# Reading a minibinder's interface with 5-formyltetrahydrofolate cyclo-ligase

The target is 5-formyltetrahydrofolate cyclo-ligase, an enzyme of folate metabolism, from an Actinomycetota bacterium. The site spans a stretch of helix, nearby strands and adjoining loops, and mixes hydrophobic side chains with polar and charged ones.

The target sequence, possibly a single domain of the protein: MTPNKSVLRETAKIRRTKRTSSPPTPELIEYLKIKYPNQSKIGCYLNKMGEVSTKELISELASSYQLYGPTVQGQTLIWRKIDNSFQLGPFQIPEPTSEITIEASSLQCFILPALAVDLNGTRLGFGAGYFDRNLMNVQAEKIVLVHEEDVLTYIPQEPHDVSIDLIATESRLIKTNNQTVHN

The starting minibinder, 72 residues long: NIEKEKALIYLNYGRVDAPGQFNTMIEDYEEMKAKGEGLSAEEIQAIIDTLKELKVATDEALKEAIEAVEAL

Modelled complex:
Amino acid sequence: MTPNKSVLRETAKIRRTKRTSSPPTPELIEYLKIKYPNQSKIGCYLNKMGEVSTKELISELASSYQLYGPTVQGQTLIWRKIDNSFQLGPFQIPEPTSEITIEASSLQCFILPALAVDLNGTRLGFGAGYFDRNLMNVQAEKIVLVHEEDVLTYIPQEPHDVSIDLIATESRLIKTNNQTVHN
Amino acid sequence: NIEKEKALIYLNYGRVDAPGQFNTMIEDYEEMKAKGEGLSAEEIQAIIDTLKELKVATDEALKEAIEAVEAL
Repeated sequence: MTPNKSVLRETAKIRRTKRTSSPPTPELIEYLKIKYPNQSKIGCYLNKMGEVSTKELISELASSYQLYGPTVQGQTLIWRKIDNSFQLGPFQIPEPTSEITIEASSLQCFILPALAVDLNGTRLGFGAGYFDRNLMNVQAEKIVLVHEEDVLTYIPQEPHDVSIDLIATESRLIKTNNQTVHN
Repeated sequence: NIEKEKALIYLNYGRVDAPGQFNTMIEDYEEMKAKGEGLSAEEIQAIIDTLKELKVATDEALKEAIEAVEAL
């Protein structure tokens, strides 16, 4: 019997309460610098407790790229430029404070959170669908950060779920569709 | 300079991230105390008080580090 997404979310949330956040593998920064020219526009989440930490990643990438962070506003998702000014938003998630925003379709790469992901690129989010709606018609590369234990064998896919191209864990990069990126 | 900018982003992010993490832990222990299972209320309150002290100390340390970087 294949568990439904609600069961998978609850199981993943329990795992999150039992760990300390780690940054992603340093190989991710190397990957980005090879693939994306300087000043490319990259969307990157700011982590909540239990997610892969983006503090180190953001500080390293900000000198090379124009970074934008997601902010939830009602039912919409707004990408705000990341500079050195932050505030603590709802649900204890850091937010950028810049008034400079960008449309998701203008970002060249996305670094996204998840509760879990599978090797086919199915992402398990928190259930509210903010990224799925915002990114539905956006073709840019989608990279998800998860801890290794949250790479699952199977997650039920629904229509309009955002598909993941690359998984970065604390240990490695994994190209989805049963390929592992080691370089 | 680039290294100063990196350091300021790291520290300013950390200064809002750290209290968010402490708040989450405090909320979890407050819920545990309200449910009355496991540790005694006094033991849980001692943990909460320690987390509040660490939250303040962490904020002060990060503020000092930011000021030191800004002065470079």

Every structure and binding effect described here comes from computation, and none has been measured. Each design is compared with the parent sequence, meaning the best one found up to that point.

## 1. Aspartate at binder position 10

The binder's Tyr10, in its first helix, rests against Lys55, Glu56 and Ser59 of the target's helix. Should a design with aspartate in place of Tyr10 be a priority to make?

No, predicted binding falls, and the parent sequence stays. The variant cannot be placed reliably on the target. Aspartate probably covers too little of the surface the ring lay on, and it may bring a negative charge close to Glu56.

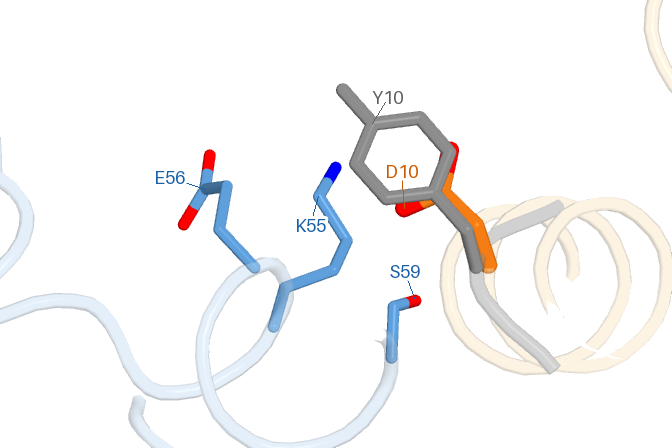
Aspartate in place of Tyr10 near target Lys55, Glu56 and Ser59, with the old side chain gray, the new one orange and target residues blue. In every panel, a dashed line is a polar contact in that particular model; the discussion ignores those that don't recur across predictions.

## 2. Binder positions 6, 13 and 21

The binder's Lys6 forms a salt bridge with target Glu60, and its Gln21 touches target Met49. Its Tyr13 sits among the target's Leu46, Thr54, Lys55, Ile58, Phe86 and Pro94, hydrogen bonding to Thr54 and to Asn47, backbone included. Do glutamine in place of Lys6, tryptophan in place of Tyr13 and phenylalanine in place of Gln21 strengthen predicted binding?

No, modelled binding gets weaker, and the swaps are dropped. No dependable bound structure emerges. Glutamine cannot form a salt bridge, and tryptophan is bulkier than tyrosine and lacks its hydroxyl, but no single swap can be blamed.

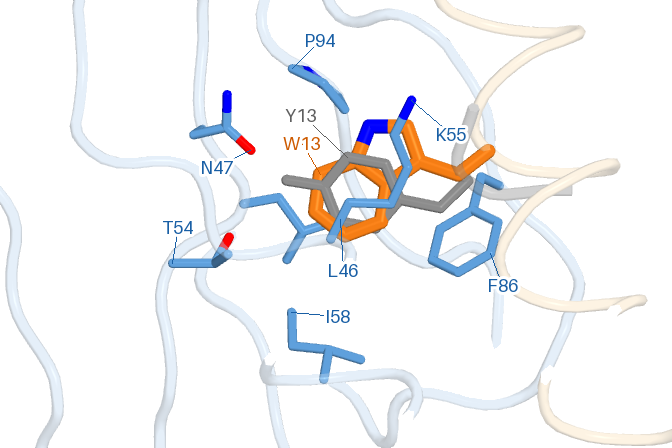
Tryptophan in place of Tyr13, with target Leu46, Asn47, Thr54, Lys55, Ile58, Phe86 and Pro94.

## 3. Glutamine at binder position 20

Gly20, in the binder's first helix, only grazes the target's Leu88 and Gln92. Would glutamine in place of Gly20 hurt how the binder is expected to stick?

No, it is predicted to help, and this design becomes the parent sequence. Gln20 hydrogen bonds to the backbone of target Asn47 and Met49 and lies against Lys48 and Pro94. Elsewhere, binder Asp17 gains a salt bridge with target Lys55, while binder Tyr13 and Met25 lose touch with Pro94 and Met49, respectively. The gain plausibly comes from an amide reaching a loop backbone that glycine cannot.

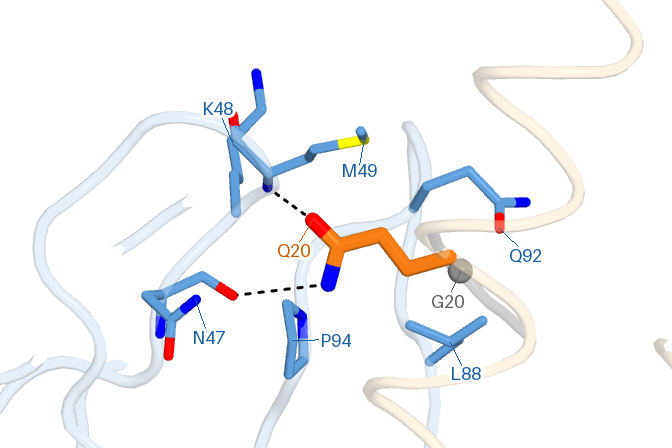
Glutamine in place of Gly20, with target Asn47, Lys48, Met49, Leu88, Gln92 and Pro94.

## 4. Glutamate at binder position 19

The binder's neighboring Pro19 leans on target Leu88. With glutamate in place of Pro19, how well is the binder expected to bind?

Probably better than before, so the swap is carried forward. Glu19 still touches Leu88, while binder Gln20 shifts from target Pro94 to Gln92. The contacts hardly explain the gain. Proline lacks the backbone NH that a helix uses for hydrogen bonding, so removing it may steady this stretch.

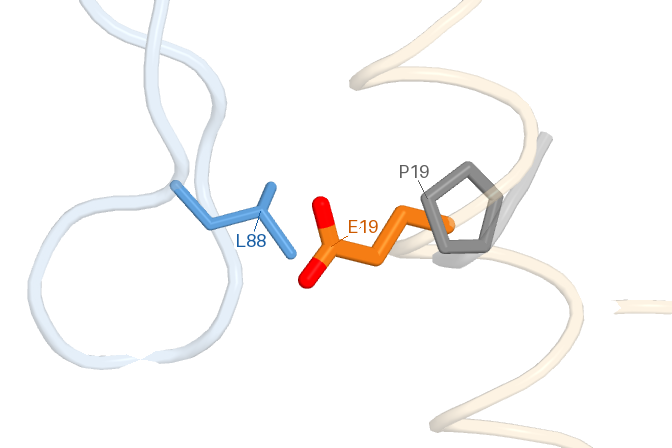
Glutamate in place of Pro19 beside target Leu88.

## 5. Binder positions 1, 20 and 28

The binder's Asn1, at the chain's tip, and Asp28, in the first helix, make no lasting target contact. Its Gln20 touches the target's Lys48, Met49, Leu88 and Gln92 and bonds to the Met49 backbone. Is it worth prioritizing serine in place of Asn1, glycine in place of Gln20 and isoleucine in place of Asp28?

Yes, predicted binding rises, and all three swaps enter the parent sequence. Ser1 stays clear of the target, Gly20 skims Leu88 and Gln92, and Ile28 just brushes Met49. These contacts do not account for the improvement, and no swap can take individual credit. Glutamine at position 20, though helpful earlier, appears dispensable in this combination.

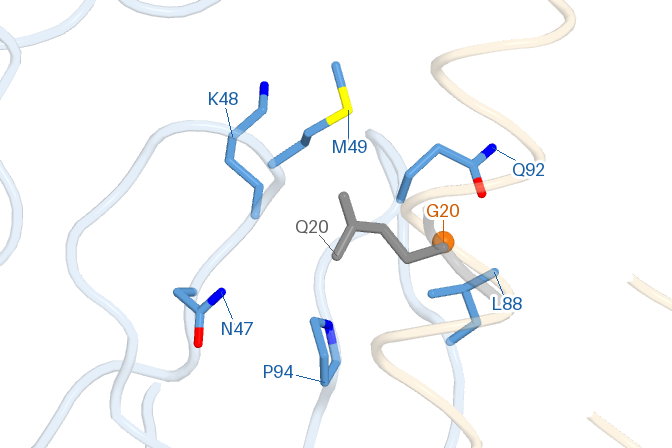
Glycine in place of Gln20, with target Asn47, Lys48, Met49, Leu88, Gln92 and Pro94.

## 6. Proline at binder position 13

The binder's Tyr13 nestles among the target's Leu46, Thr54, Lys55, Ile58, Phe86 and Pro94 and hydrogen bonds to Asn47 and Thr54. Does proline in place of Tyr13 strengthen modelled binding?

No, predicted binding gets much weaker, and the parent sequence stands. The variant has no trustworthy position on the target. Proline supplies neither the aromatic ring nor the hydroxyl, and it probably distorts the helix as well.

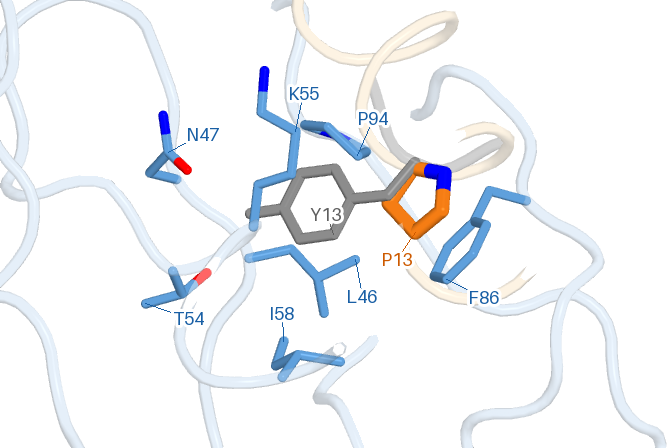
Proline in place of Tyr13, laid onto the parent's pose, with target Leu46, Asn47, Thr54, Lys55, Ile58, Phe86 and Pro94.

## 7. Isoleucine at binder position 16

One helical turn along, the binder's Val16 sits against the target's Phe86, Gln87, Leu88 and Pro94. Would isoleucine in place of Val16 hurt predicted binding?

No, there is likely no real effect, and valine stays. Ile16 meets the same residues. This largely hydrophobic patch seems to accept either branched side chain without rewarding the extra carbon.

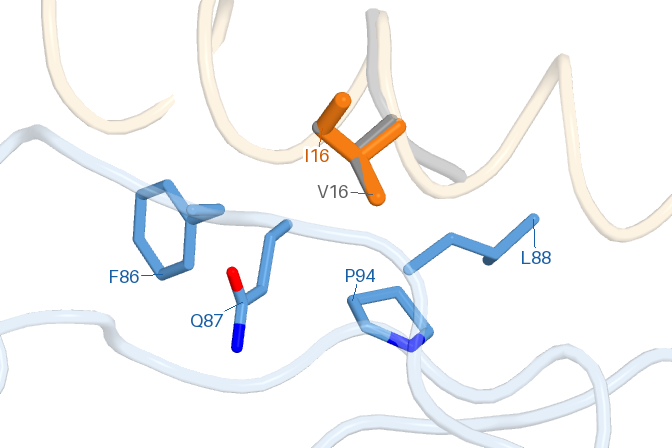
Isoleucine in place of Val16, with target Phe86, Gln87, Leu88 and Pro94.

## 8. Binder positions 8, 20 and 23

The binder's Leu8 touches target Asn84, its Gly20 skims Leu88 and Gln92, and its Asn23 lies against Gln92 and hydrogen bonds to it. How does the binder fare with phenylalanine in place of Leu8, tyrosine in place of Gly20 and arginine in place of Asn23?

It is predicted to bind far less well, so none of these is kept. Phe8 scarcely reaches Asn84, and Arg23 gives up Gln92 for Leu88. Tyr20 spreads over the target's Lys48, Met49, Gln92 and Pro94 and bonds to the Met49 backbone. Meanwhile binder Tyr13 loses its packing against Thr54, and binder Met25 leaves Met49. The added bulk may unseat the helix, though the swaps cannot be judged separately.

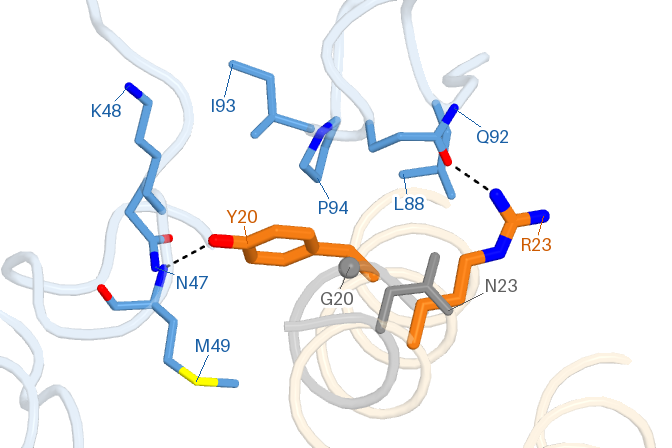
Tyrosine in place of Gly20 and arginine in place of Asn23, with target Asn47, Lys48, Met49, Leu88, Gln92, Ile93 and Pro94.

## 9. Glutamine at binder position 9

The binder's Ile9 fits between Ser59 on the target's helix and Asn84 on a target loop. Should glutamine in place of Ile9 move a design up the list to make?

No, computed binding falls sharply, and isoleucine stays. Gln9 hydrogen bonds to the backbone of target Asp83 and touches Phe86, but loses the contacts with Ser59 and Asn84. A compact hydrophobic side chain probably fills this space better, and the new bond does not appear to repay the cost of burying an amide.

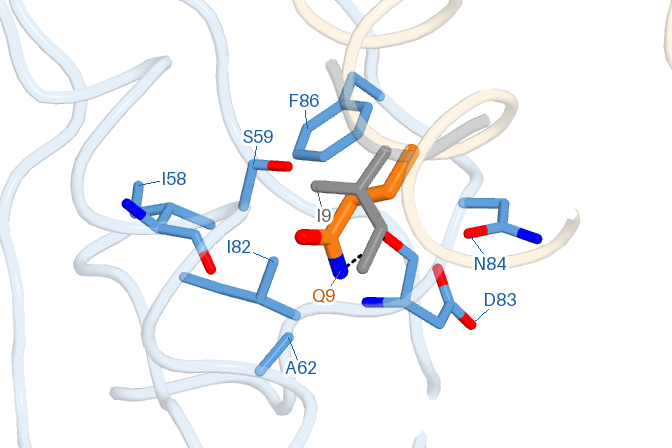
Glutamine in place of Ile9, with target Ile58, Ser59, Ala62, Ile82, Asp83, Asn84 and Phe86.

## 10. Isoleucine at binder position 25

Farther along the first helix, the binder's Met25 meets Met49 on a target loop. Does isoleucine in place of Met25 strengthen predicted binding?

No, it stays about the same in the model, and the parent sequence is retained. Ile25 also touches Met49, and binder Ile9 picks up a contact with target Phe86. The contact with Met49 does not seem to need methionine's sulfur or flexibility.

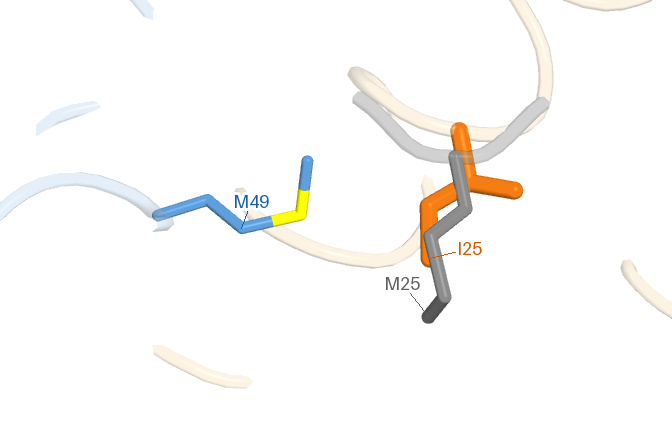
Isoleucine in place of Met25 beside target Met49.

## 11. Proline at binder position 2

Ile2, at the start of the binder's first helix, only brushes target Ser63. Would proline in place of Ile2 hurt how the binder sticks?

No real effect is predicted, and the swap is not adopted. Pro2 brushes Ser63 too, while binder Lys6 gains contact with target Ser59 and binder Ile9 with Phe86. Proline is probably tolerated because a helix's first turn does not need its backbone NH groups for internal hydrogen bonds.

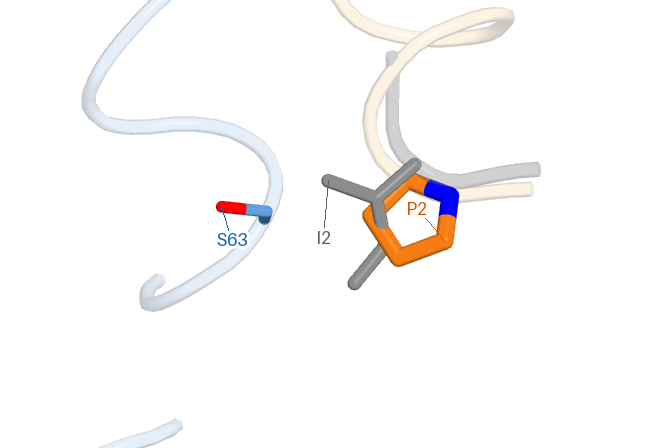
Proline in place of Ile2 near target Ser63.

## 12. Valine at binder position 12

The binder's Asn12 rests on the target's Asn84 and Phe86 and hydrogen bonds to the Asn84 backbone. With valine in place of Asn12, how well should the binder hold?

Less well than before, according to the prediction, so asparagine stays. Val12 touches the same residues, but its side chain cannot hydrogen bond. That lost link is the likely cause, perhaps compounded by valine's modest liking for helices.

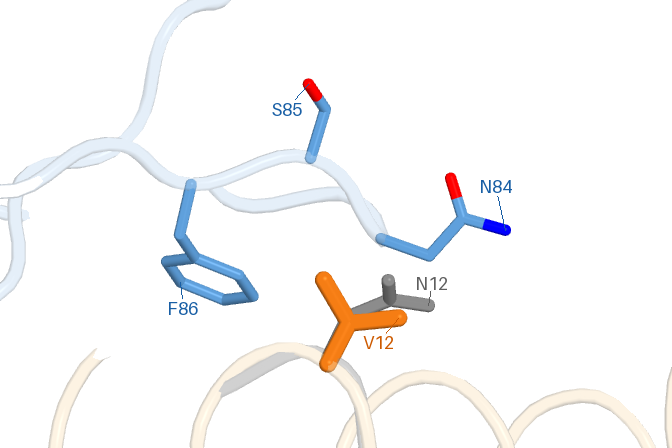
Valine in place of Asn12, with target Asn84, Ser85 and Phe86.

## 13. Arginine at binder position 19

The binder's Glu19 lies against target Leu88. Does arginine in place of Glu19 deserve priority?

Not particularly, since predicted binding is essentially unchanged, and glutamate remains. Arg19 keeps the Leu88 contact. Reversing the charge matters little, which suggests that glutamate's earlier benefit did not come from its charge.

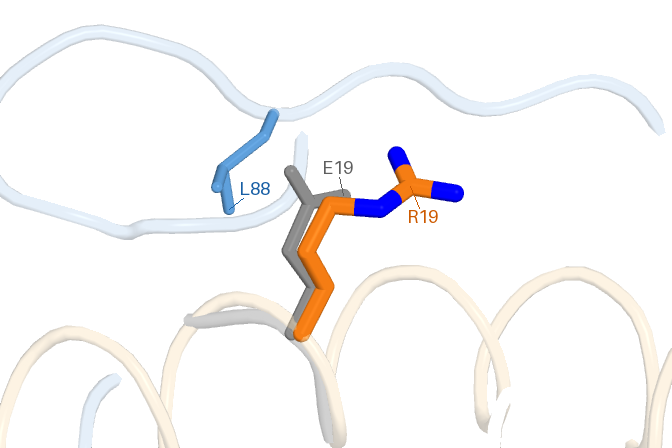
Arginine in place of Glu19 beside target Leu88.

## 14. Binder positions 2, 13 and 21

The binder's Ile2 grazes target Ser63, and its Gln21 touches Met49. Its Tyr13 occupies the pocket around target Leu46, Ile58 and Phe86, bonding to Asn47 and Thr54. Do arginine in place of Ile2, arginine in place of Tyr13 and tyrosine in place of Gln21 strengthen modelled binding?

No, it is predicted to be much weaker, and the parent sequence stands. No credible bound arrangement is found. A charge in the partly hydrophobic pocket is a plausible culprit, consistent with the other losses when Tyr13 is replaced, but the accompanying swaps may contribute.

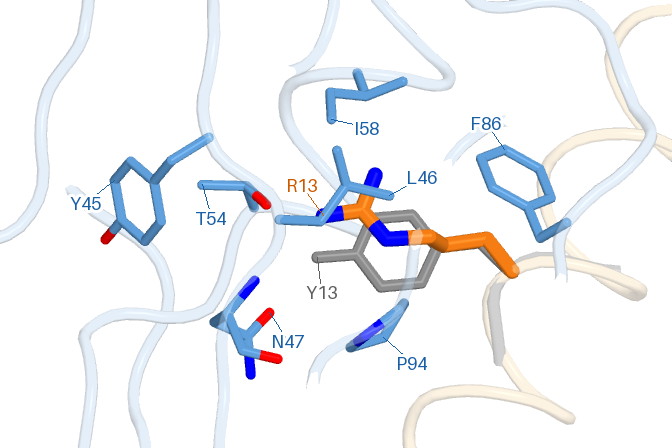
Arginine in place of Tyr13, laid onto the parent's pose, with target Tyr45, Leu46, Asn47, Thr54, Ile58, Phe86 and Pro94.

## 15. Valine at binder position 25

The parent sequence still has Met25 against the target's Met49. Would valine in place of Met25 hurt predicted binding?

No, it likely makes no real difference, and methionine is kept. Val25 still reaches Met49. As with isoleucine, modest hydrophobic contact seems to be enough here.

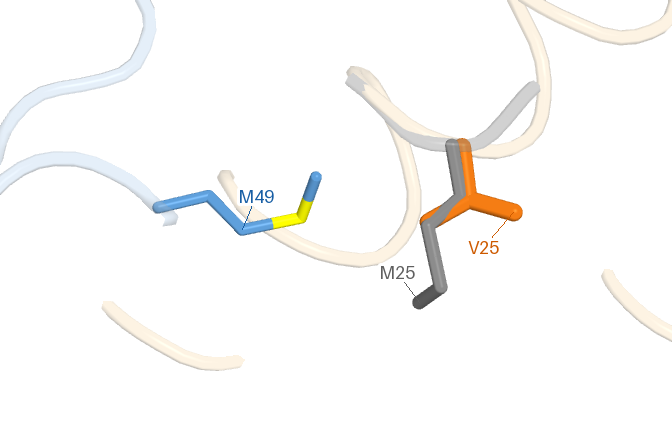
Valine in place of Met25 beside target Met49.

## 16. Tryptophan at binder position 19

The binder's Glu19 has target Leu88 as its partner. With tryptophan in place of Glu19, how well is the binder expected to bind?

Probably about as well as before, so the parent sequence is unchanged. Tryptophan's large ring makes only glancing contact with Leu88. Acidic, basic and aromatic residues all perform alike here, supporting the idea that what helped was losing proline.

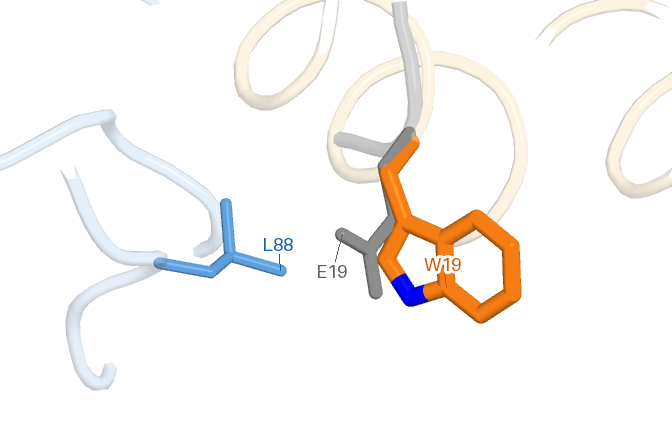
Tryptophan in place of Glu19 near target Leu88.

## 17. Arginine at binder position 28

The binder's Ile28 makes only faint contact with target Met49. Should arginine in place of Ile28 be prioritized?

There is no particular reason to, as computed binding holds roughly level, and isoleucine stays. Arg28 touches target Thr17 instead. This peripheral position apparently does not require a hydrophobic side chain.

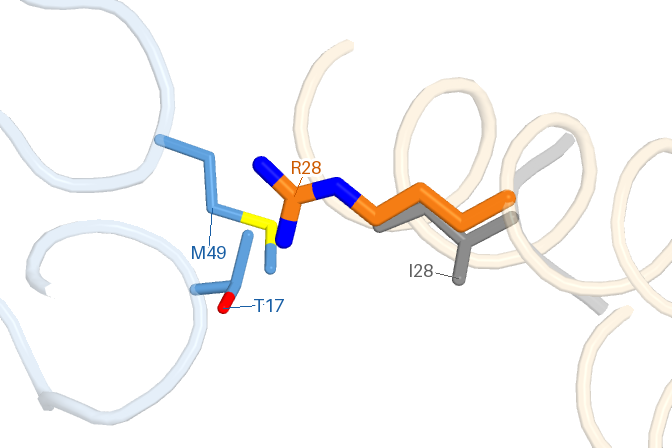
Arginine in place of Ile28, with target Thr17 and Met49.

## What this target wants from a binder

The best design overall is design 5: SIEKEKALIYLNYGRVDAEGQFNTMIEIYEEMKAKGEGLSAEEIQAIIDTLKELKVATDEALKEAIEAVEAL

It has serine in place of Asn1, glutamate in place of Pro19 and isoleucine in place of Asp28, with position 20 back at glycine. It is predicted to bind far better than the starting design, and its interface is modelled with confidence.

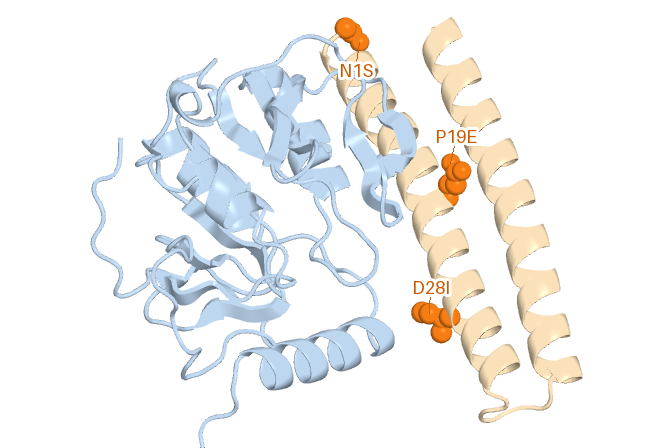
The whole final complex, with the target pale blue, the binder pale orange and side chains that differ from the start as orange spheres.

The predictions favor a binder whose first helix carries the interface. At its center is Tyr13, with its ring among target Leu46, Ile58, Phe86 and Pro94 and its hydrogen bonds to Asn47 and Thr54. Around it they favor an aromatic Tyr10 along the target's helix, a hydrophobic Ile9 between target Ser59 and Asn84, and an Asn12 that bonds to the Asn84 backbone. Valine or isoleucine suits binder position 16. The binder's Lys6 and Asn23 pair with target Glu60 and Gln92, although neither is tested alone.

The edges are more forgiving in the models. Binder position 25 accepts methionine, isoleucine or valine, position 19 accepts varied replacements for proline, and positions 2 and 28 tolerate very different side chains. Glycine and glutamine can each serve at position 20, depending on the other residues.

The predictions argue against replacing Tyr13, shrinking Tyr10 to an acid, putting glutamine at position 9, removing Asn12's hydrogen bond, keeping proline at position 19, or adding bulk at positions 8, 20 and 23 together. A new hydrogen bond is no assurance of better predicted binding when existing packing is lost with it.